Biochemist: The target is a phospholipase/carboxylesterase from Planctomycetia, and the starting design is a 66-residue minibinder.

Target: MTSVPTATRQKIGSLNCIVVDGGQQPTVAVIICHGYGASLDDLAPLAGEWLTMLGDDASEFRFVFPDAPHSLAELGMPTARAWWPINMARLAQAVQANSFDDLHDETPPGIDEARAALDEVITETLAGMPTENPRLVLGGFSQGAMLTMDTTLRGTNEPPALLIQFSGTVICRSQWQDAAKDRLSKTKIFQSHGKIDPVLPFDSAVVLRDLLRMSGAKLEFHSFQGPHTIDGPSVEKVALMLADVLTQPSEEELDEELGEDLGDEVNQAGEAVSESHANDR

Starting design: DIFNERYPGNPGFEKETIEQKGDTATVRIVLNLEPGYDYIHTYEMTKQDDGDWDVKRLKVEREKVE

Structure prediction before any mutation:
Amino acid sequence: MTSVPTATRQKIGSLNCIVVDGGQQPTVAVIICHGYGASLDDLAPLAGEWLTMLGDDASEFRFVFPDAPHSLAELGMPTARAWWPINMARLAQAVQANSFDDLHDETPPGIDEARAALDEVITETLAGMPTENPRLVLGGFSQGAMLTMDTTLRGTNEPPALLIQFSGTVICRSQWQDAAKDRLSKTKIFQSHGKIDPVLPFDSAVVLRDLLRMSGAKLEFHSFQGPHTIDGPSVEKVALMLADVLTQPSEEELDEELGEDLGDEVNQAGEAVSESHANDR
Amino acid sequence: DIFNERYPGNPGFEKETIEQKGDTATVRIVLNLEPGYDYIHTYEMTKQDDGDWDVKRLKVEREKVE
């Protein structure tokens, strides 16, 4: 019998988190952020599903589900959390008016603080790993997808090996476009979106898809006949992609394999060599 | 049911009706995020040769709810 997964609640950085370990010596940290109006409990069951699908590889993984920092109790939702406030009426009106494109250009008030809080969770999670060079996976649903994209592009930690985008879209467009040129060359991305999503229109997912493709990131894009949700095939595909992280070359080796297409990791003066991080076996 | 959410627990919408005739379908979803108003999203969909459904038309109507 392999070890039984364990789940604990603990504070990491400034945020309460659920931590689910597949074994005692994980080499990959997977941090998954919930959407607006949910809480740290909402996506935590994905850890159990993924650990089951991972089988013998499950022991390599630690999952972390941070709780967003802001209560929505003042809106009558005492158990609901948010990373930053959303004017939901304005969002609904933009969808109705087919004017959603203007929202892609906006920088939500509060996103800088949310990114800083998630950066702390990433830093402390990686520092707490029992291995010397752990690999990072980030992802989220809806607002959490946008937060983890923003943190990958504009945060202080190295980009993840895998970035999971469940039902996200573009915000901070000019800033994301600028950062994506440099930040995504070593990141594989999974993106899923429902074709009949009434909250974030499917066309807004196409804007994200096109931004990511133009940046040179390795993107797996999955559309489905469904609303604002995560479908079963997405959960299954992510499990496969999690397993693939274990076999990915190190950051340095990936540069050598992709250097012809990603250009120019060449010996520029003063390249600060990021050490190779947690390798598969 | 295609609207059976697994995640998140509360997506902020209500499913309404699915009406299918052969290779066409109409799906209505009610978005009730703004207090006092419903946003009724009507998707007209067609089944493609590969078996997937595509949205051919979307209409959104805002209705006051007392």
């Amino acid at each position: 019998m392999t070890s039984v997964p364990t789940a604990t609640r603990q504070k990491i950085g400034s945020l309460n988190c659920i931590v689910v370990d597949g074994g005692q010596q994980p080499t990959v940290a997977v941090i998954i952020c919930h959407g607006y109006g949910a809480s740290l409990d909402d996506l935590a069951p994905l850890a159990g599903e993924w650990l089951t699908m991972l089988g013998d590889d499950a022991s390599e993984f630690r999952f972390v589900f941070p709780d967003a920092p802001h209560s929505l109790a003042e809106l009558g939702m005492p158990t609901a959390r948010a990373w930053w406030p959303i004017n939901m009426a304005r969002l609904a009106q933009a969808v109705q008016a087919n004017s959603f494109d203007d929202l892609h250009d906006e920088t939500p008030p509060g996103i800088d603080e949310a990114r800083a809080a998630l950066d702390e969770v990433i830093t402390e999670t990686l520092a707490g790993m029992p291995t010397e060079n752990p690999r990072l996976v980030l992802g989220g649903f809806s607002q959490g997808a946008m937060l983890t994209m923003d943190t990958t592009l504009r945060g202080t930690n190295e980009p993840p090996a895998l970035l999971i985008q469940f039902s996200g879209t573009v915000i901070c467009r000019s800033q994301w476009q600028d950062a994506a040129k440099d930040r995504l060359s070593k990141t594989k991305i999974f993106q899923s979106h429902g074709k009949i999503d009434p909250v974030l229109p499917f066309d807004s997912a196409v804007v994200l898809r096109d931004l990511l493709r133009m940046s040179g990131a390795k993107l797996e894009f999955h559309s489905f006949q469904g609303p604002h949700t995560i479908d079963g095939p997405s959960v299954e595909k992510v499990a496969l992609m999690l397993a693939d992280v274990l076999t990915q070359p190190s950051e340095e080796e990936l540069d050598e394999e992709l250097g012809e297409d990603l250009g120019d990791e060449v010996n520029q003066a003063g390249e600060a060599v990021s050490e190779s991080h947690a390798n598969d076996r | 049911d295609i609207f059976n959410e697994r995640y998140p627990g509360n997506p902020g919408f209500e499913k309404e009706t699915i009406e299918q005739k052969g290779d066409t379908a109409t799906v209505r979803i009610v978005l009730n995020l703004e207090p006092g108003y419903d946003y009724i999203h009507t998707y007209e969909m067609t089944k493609q040769d590969d078996g997937d459904w595509d949205v051919k038309r979307l209409k959104v109507e805002r209705e006051k709810v007392e």

How does it sit?

Structural biologist: Its sheet covers the target's Ile196 and Pro198 and reaches the helix running from Met88 to Gln96. An N-terminal loop sets binder Tyr7 against target Pro45, Leu46 and Ile230. All structures and outcomes here are computed, with nothing measured.

Biochemist: What happens with glutamate 34 to arginine and aspartate 52 to serine?

Structural biologist: The pair is predicted to impair binding severely. Glu34, on strand 2, rested against target Ala89, while Asp52, on strand 4, grazed target Lys195 and Gln225. The net charge becomes more positive, but with no reliable pose, the cause is unclear.

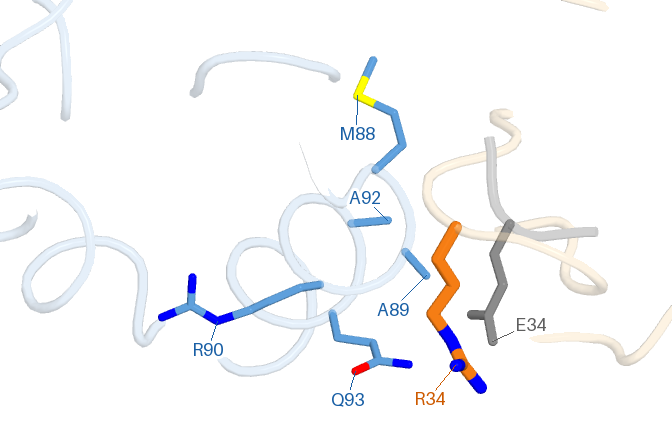
Glutamate 34 to arginine, overlaid on the earlier pose near target Ala89, with the old side chain gray, the new orange and target residues blue. The close-ups each come from a single predicted structure, whose polar contacts are dashed; the text counts only contacts that most of the models share.

Biochemist: And isoleucine 2 to asparagine, valine 27 to threonine and aspartate 54 to valine?

Structural biologist: They are predicted to diminish binding. Thr27, on strand 2, gains contact with target Ile196, but loop residue 2 loses its faint touch on Gln225. Val54, on strand 4, cannot keep aspartate's salt bridge to target Lys195, which may be the main cost.

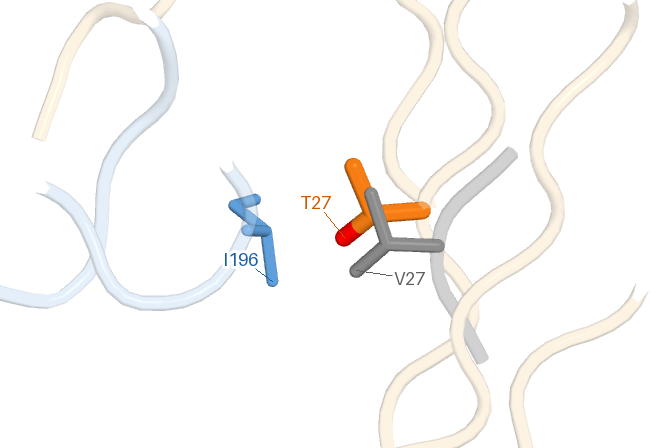
Valine 27 to threonine, beside target Ile196.

Biochemist: What about isoleucine 2 to leucine, glutamate 34 to threonine and tyrosine 39 to glutamine?

Structural biologist: This design is predicted to impair binding heavily. Tyr39, on strand 3, lay across target Ala92, Gln93 and Gln96, and glutamine lacks its broad ring. That could matter, but no dependable pose emerges to show it.

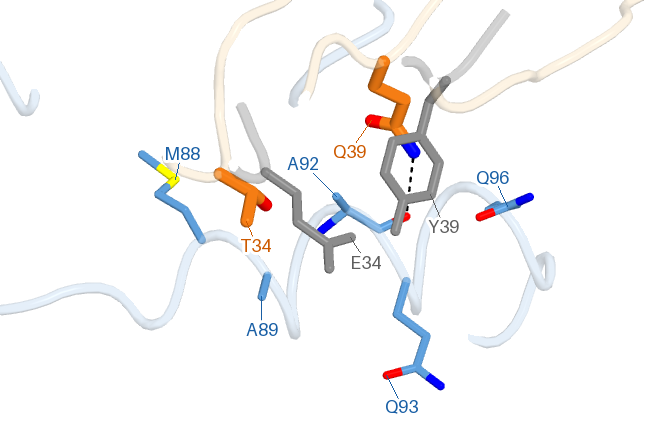
Tyrosine 39 to glutamine and glutamate 34 to threonine, near target Ala89, Ala92, Gln93 and Gln96.

Biochemist: Suppose we take glycine 9 to phenylalanine and histidine 41 to phenylalanine?

Structural biologist: Together they are predicted to improve binding, and this becomes the incumbent. In the loop, Gly9 only brushed target Asp42, whereas Phe9 lies against Asp42 and Leu43. On strand 3, Phe41 keeps histidine's contact with target Pro198 and adds Ala92, both nonpolar partners suited to its ring. The added packing seems to outweigh two hydrogen bonds lost by binder Tyr7.

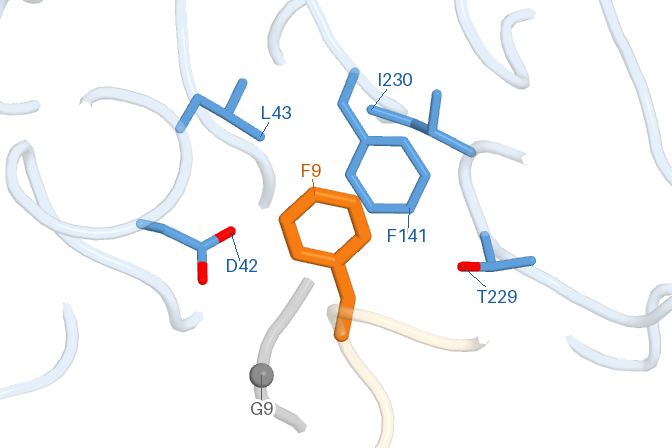
Glycine 9 to phenylalanine, with target Asp42, Leu43, Phe141 and Ile230.

Biochemist: How do leucine 33 to tryptophan and tryptophan 53 to tyrosine fare?

Structural biologist: They are predicted to boost binding, so both enter the incumbent. On strand 2, Leu33 touched target Met88 and Ala89; the larger Trp33 spans Met88, Ala92 and Val199, plausibly covering more hydrophobic surface. On strand 4, residue 53 switches its backbone hydrogen bond from target Lys195 to Gln225. Either change could be responsible.

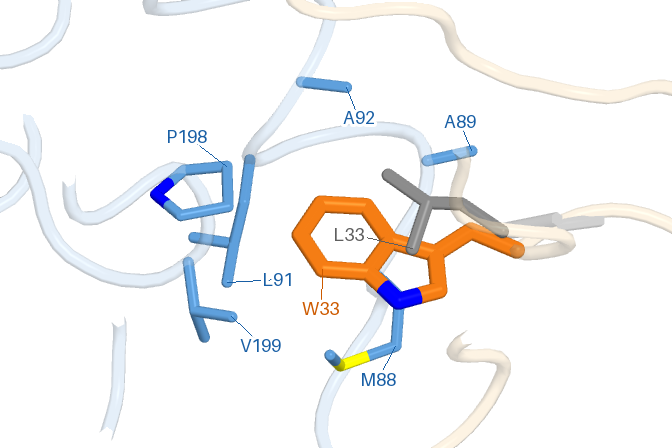
Leucine 33 to tryptophan, among target Met88, Ala89, Ala92 and Val199.

Biochemist: Then arginine 6 to alanine with tyrosine 53 to glutamine?

Structural biologist: That is predicted to diminish binding sharply. Ala6 loses arginine's light touch on target Asp42, while Gln53 hydrogen-bonds to target Lys195 and Gln225. However, the binder shifts, and its Pro8 leaves target Thr229 and Ile230. The new bonds apparently cannot compensate for the displaced loop.

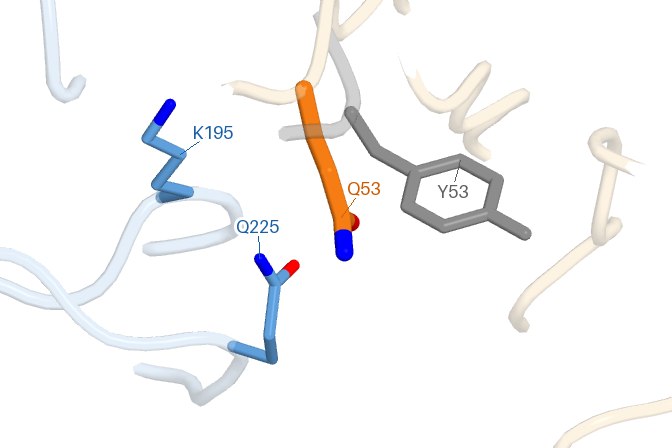
Tyrosine 53 to glutamine near target Lys195 and Gln225, with the old binder overlaid on the new pose.

Biochemist: What of glutamate 14 to aspartate, isoleucine 29 to phenylalanine and tryptophan 33 to glutamate?

Structural biologist: The trio is predicted to impair binding greatly. Residue 14, on strand 1, has no stable contact either way. Phe29, on strand 2, extends from target Pro198 to Ile196 and Pro227, but Glu33 retains only Met88. A charge probably suits that greasy patch poorly, and binder Pro8 also loses contacts.

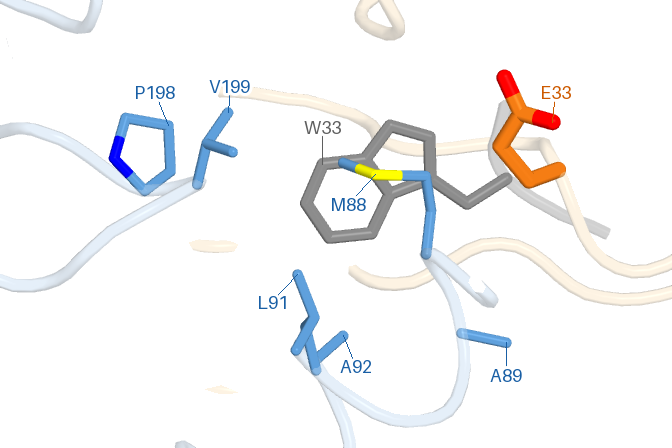
Tryptophan 33 to glutamate, near target Met88, Ala92 and Val199.

Biochemist: And glutamate 34 to proline plus phenylalanine 41 to asparagine?

Structural biologist: These are predicted to diminish binding markedly. Pro34 meets target Met88 and Ala89, where glutamate only skimmed Ala89, but proline can strain a strand. The small, polar Asn41 keeps target Pro198 and no longer reaches Ala92.

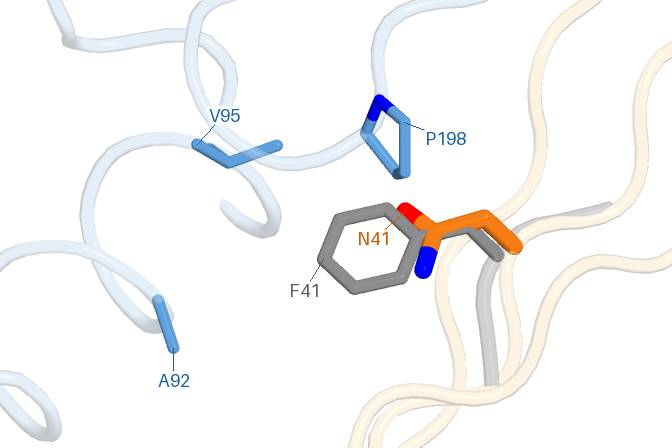
Phenylalanine 41 to asparagine, near target Ala92 and Pro198.

Biochemist: How about tyrosine 39 to aspartate and phenylalanine 41 to valine?

Structural biologist: They too are predicted to impair binding substantially. Tyr39 covered target Ala89 and Ala92, while Asp39 hardly reaches Ala92. Val41 retains only Pro198. Removing both rings probably leaves the helix's small alanines poorly covered.

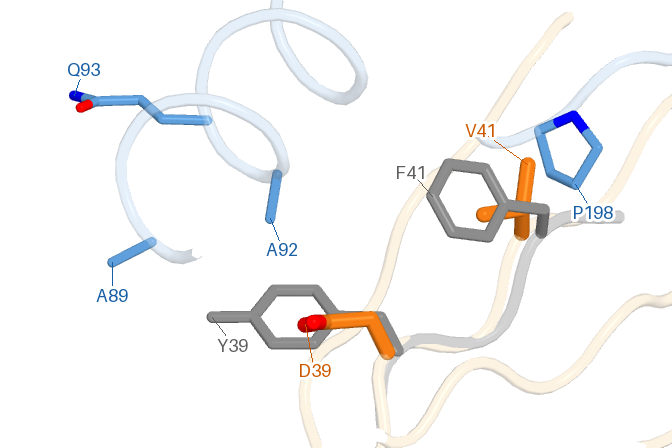
Tyrosine 39 to aspartate and phenylalanine 41 to valine, facing target Ala89, Ala92 and Pro198.

Biochemist: What comes of leucine 31 to proline and leucine 58 to phenylalanine?

Structural biologist: The combination is predicted to diminish binding by a wide margin. Phe58, on strand 4, makes fuller contact with target Val95, but Pro31 loses leucine's hold on Pro198. Lacking a backbone amide hydrogen, proline may disrupt strand 2. The binder moves, and its Pro8 again loses contacts.

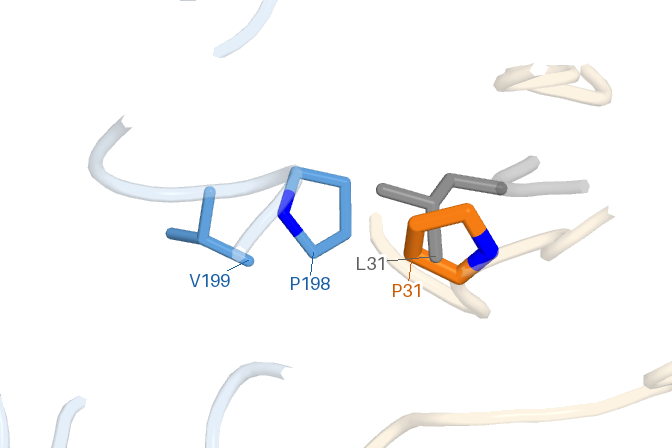
Leucine 31 to proline, near target Pro198 and Val199.

Biochemist: Take tryptophan 33 to valine, glutamate 34 to phenylalanine and valine 60 to tyrosine.

Structural biologist: This set is predicted to impair binding badly. Val33 gives up tryptophan's contacts and merely grazes target Met77, though Phe34 picks up Met88. On strand 4, Tyr60 still touches target Gln96 but loses the backbone hydrogen bond to it, along with Val95. The pose shifts, suggesting the new rings cannot replace the old fit.

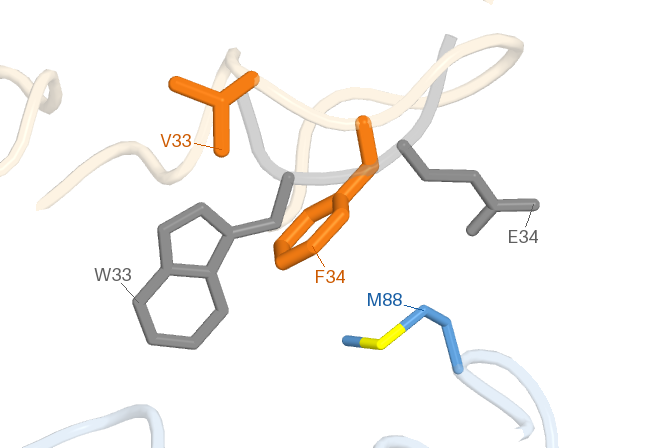
Tryptophan 33 to valine and glutamate 34 to phenylalanine near target Met88, with the old binder overlaid on the new pose.

Biochemist: And phenylalanine 41 to leucine with methionine 45 to serine?

Structural biologist: Those are predicted to diminish binding considerably. Leu41, like asparagine and valine, keeps target Pro198 but misses Ala92, so hydrophobicity alone seems insufficient. On strand 3, Ser45 trades methionine's packing against target Ile196 for a hydrogen bond to Gln225.

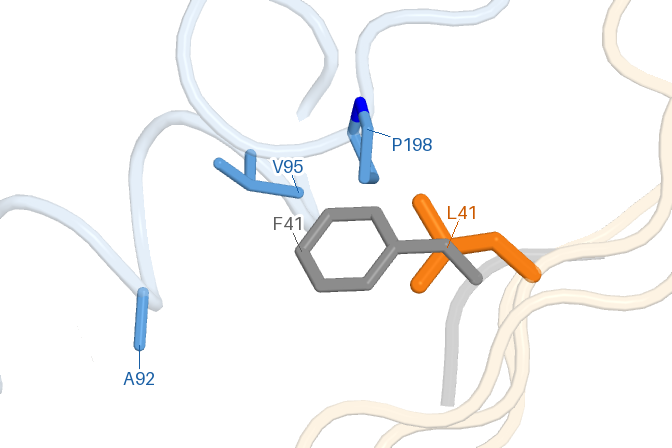
Phenylalanine 41 to leucine, near target Ala92, Val95 and Pro198.

Biochemist: What about glycine 12 to phenylalanine, tryptophan 33 to leucine and valine 65 to lysine?

Structural biologist: The three are predicted to improve binding, and all join the incumbent. Gly12 had no lasting contact, but in a shifted pose Phe12 reaches from the loop to target Tyr36, Met77 and Met88, good partners for an aromatic ring. Leu33 returns to Met88 and Ala89, and residue 65, in the tail, stays clear of the target. Phe12 is the likeliest contributor, though it is never tried alone.

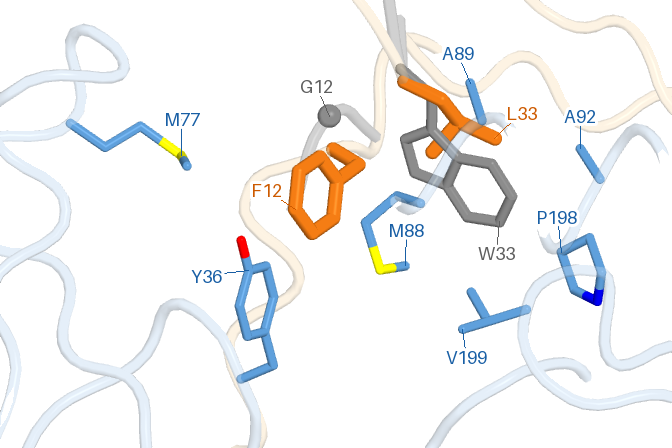
Tryptophan 33 to leucine and glycine 12 to phenylalanine, with target Tyr36, Met77, Met88 and Ala89.

Biochemist: And arginine 6 to phenylalanine with glutamate 34 to lysine?

Structural biologist: That pairing is predicted to impair binding. Residue 6 swaps a glancing contact with target Asp42 for one with Thr229, and Lys34 still touches Ala89. The cost may lie with binder Tyr7, which loses target Pro45, Leu46 and its hydrogen bond to Glu49.

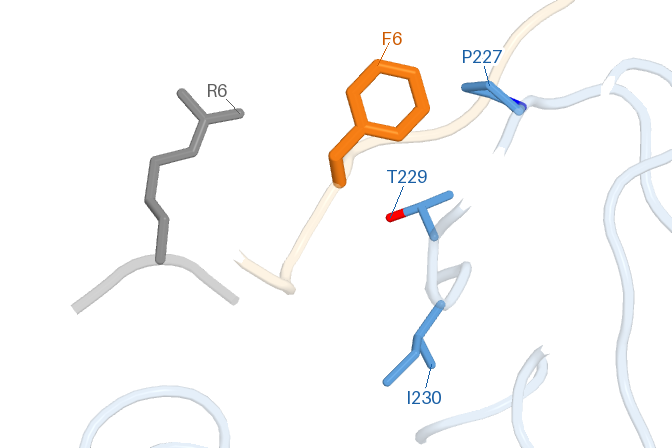
Arginine 6 to phenylalanine near target Pro227, Thr229 and Ile230, with the old binder overlaid on the new pose.

Biochemist: Which design is best overall?

Structural biologist: The incumbent carrying Phe9, Phe12, Phe41, Tyr53 and Lys65, with Leu33 restored. It is predicted to boost binding greatly over the start, with a confidently modelled interface.

Final design: DIFNERYPFNPFFEKETIEQKGDTATVRIVLNLEPGYDYIFTYEMTKQDDGDYDVKRLKVEREKKE

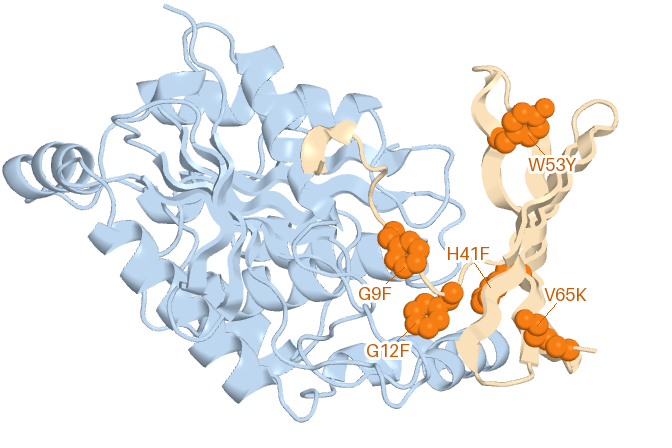
The final complex, target pale blue and binder pale orange, with side chains that differ from the start as orange spheres.

Biochemist: So what does this target want from a binder?

Structural biologist: The predictions favor broad nonpolar coverage. On the sheet, that means binder Phe41 bridging target Ala92 and Pro198, Tyr39 along the helix, leucine or tryptophan at 33 against Met88, and Val60 beside Val95 and Gln96. Binder Ile29 and Leu31 cover target Pro198, while Val27, Tyr43 and Met45 cover Ile196.

In the loop, they favor binder Tyr7 at target Pro45, Leu46 and Glu49, Pro8 against Phe141 and Ile230, and Phe12 against Tyr36 and the two methionines. Phe9 ends up contacting target Asp42 through its backbone.

They disfavor smaller side chains at 39 and 41, glutamate or valine at 33, proline in strand 2, and dislodging the loop. Designs replacing Arg6, Glu34 or Asp54 also fare worse, but every change comes with others, so each preference is an inference.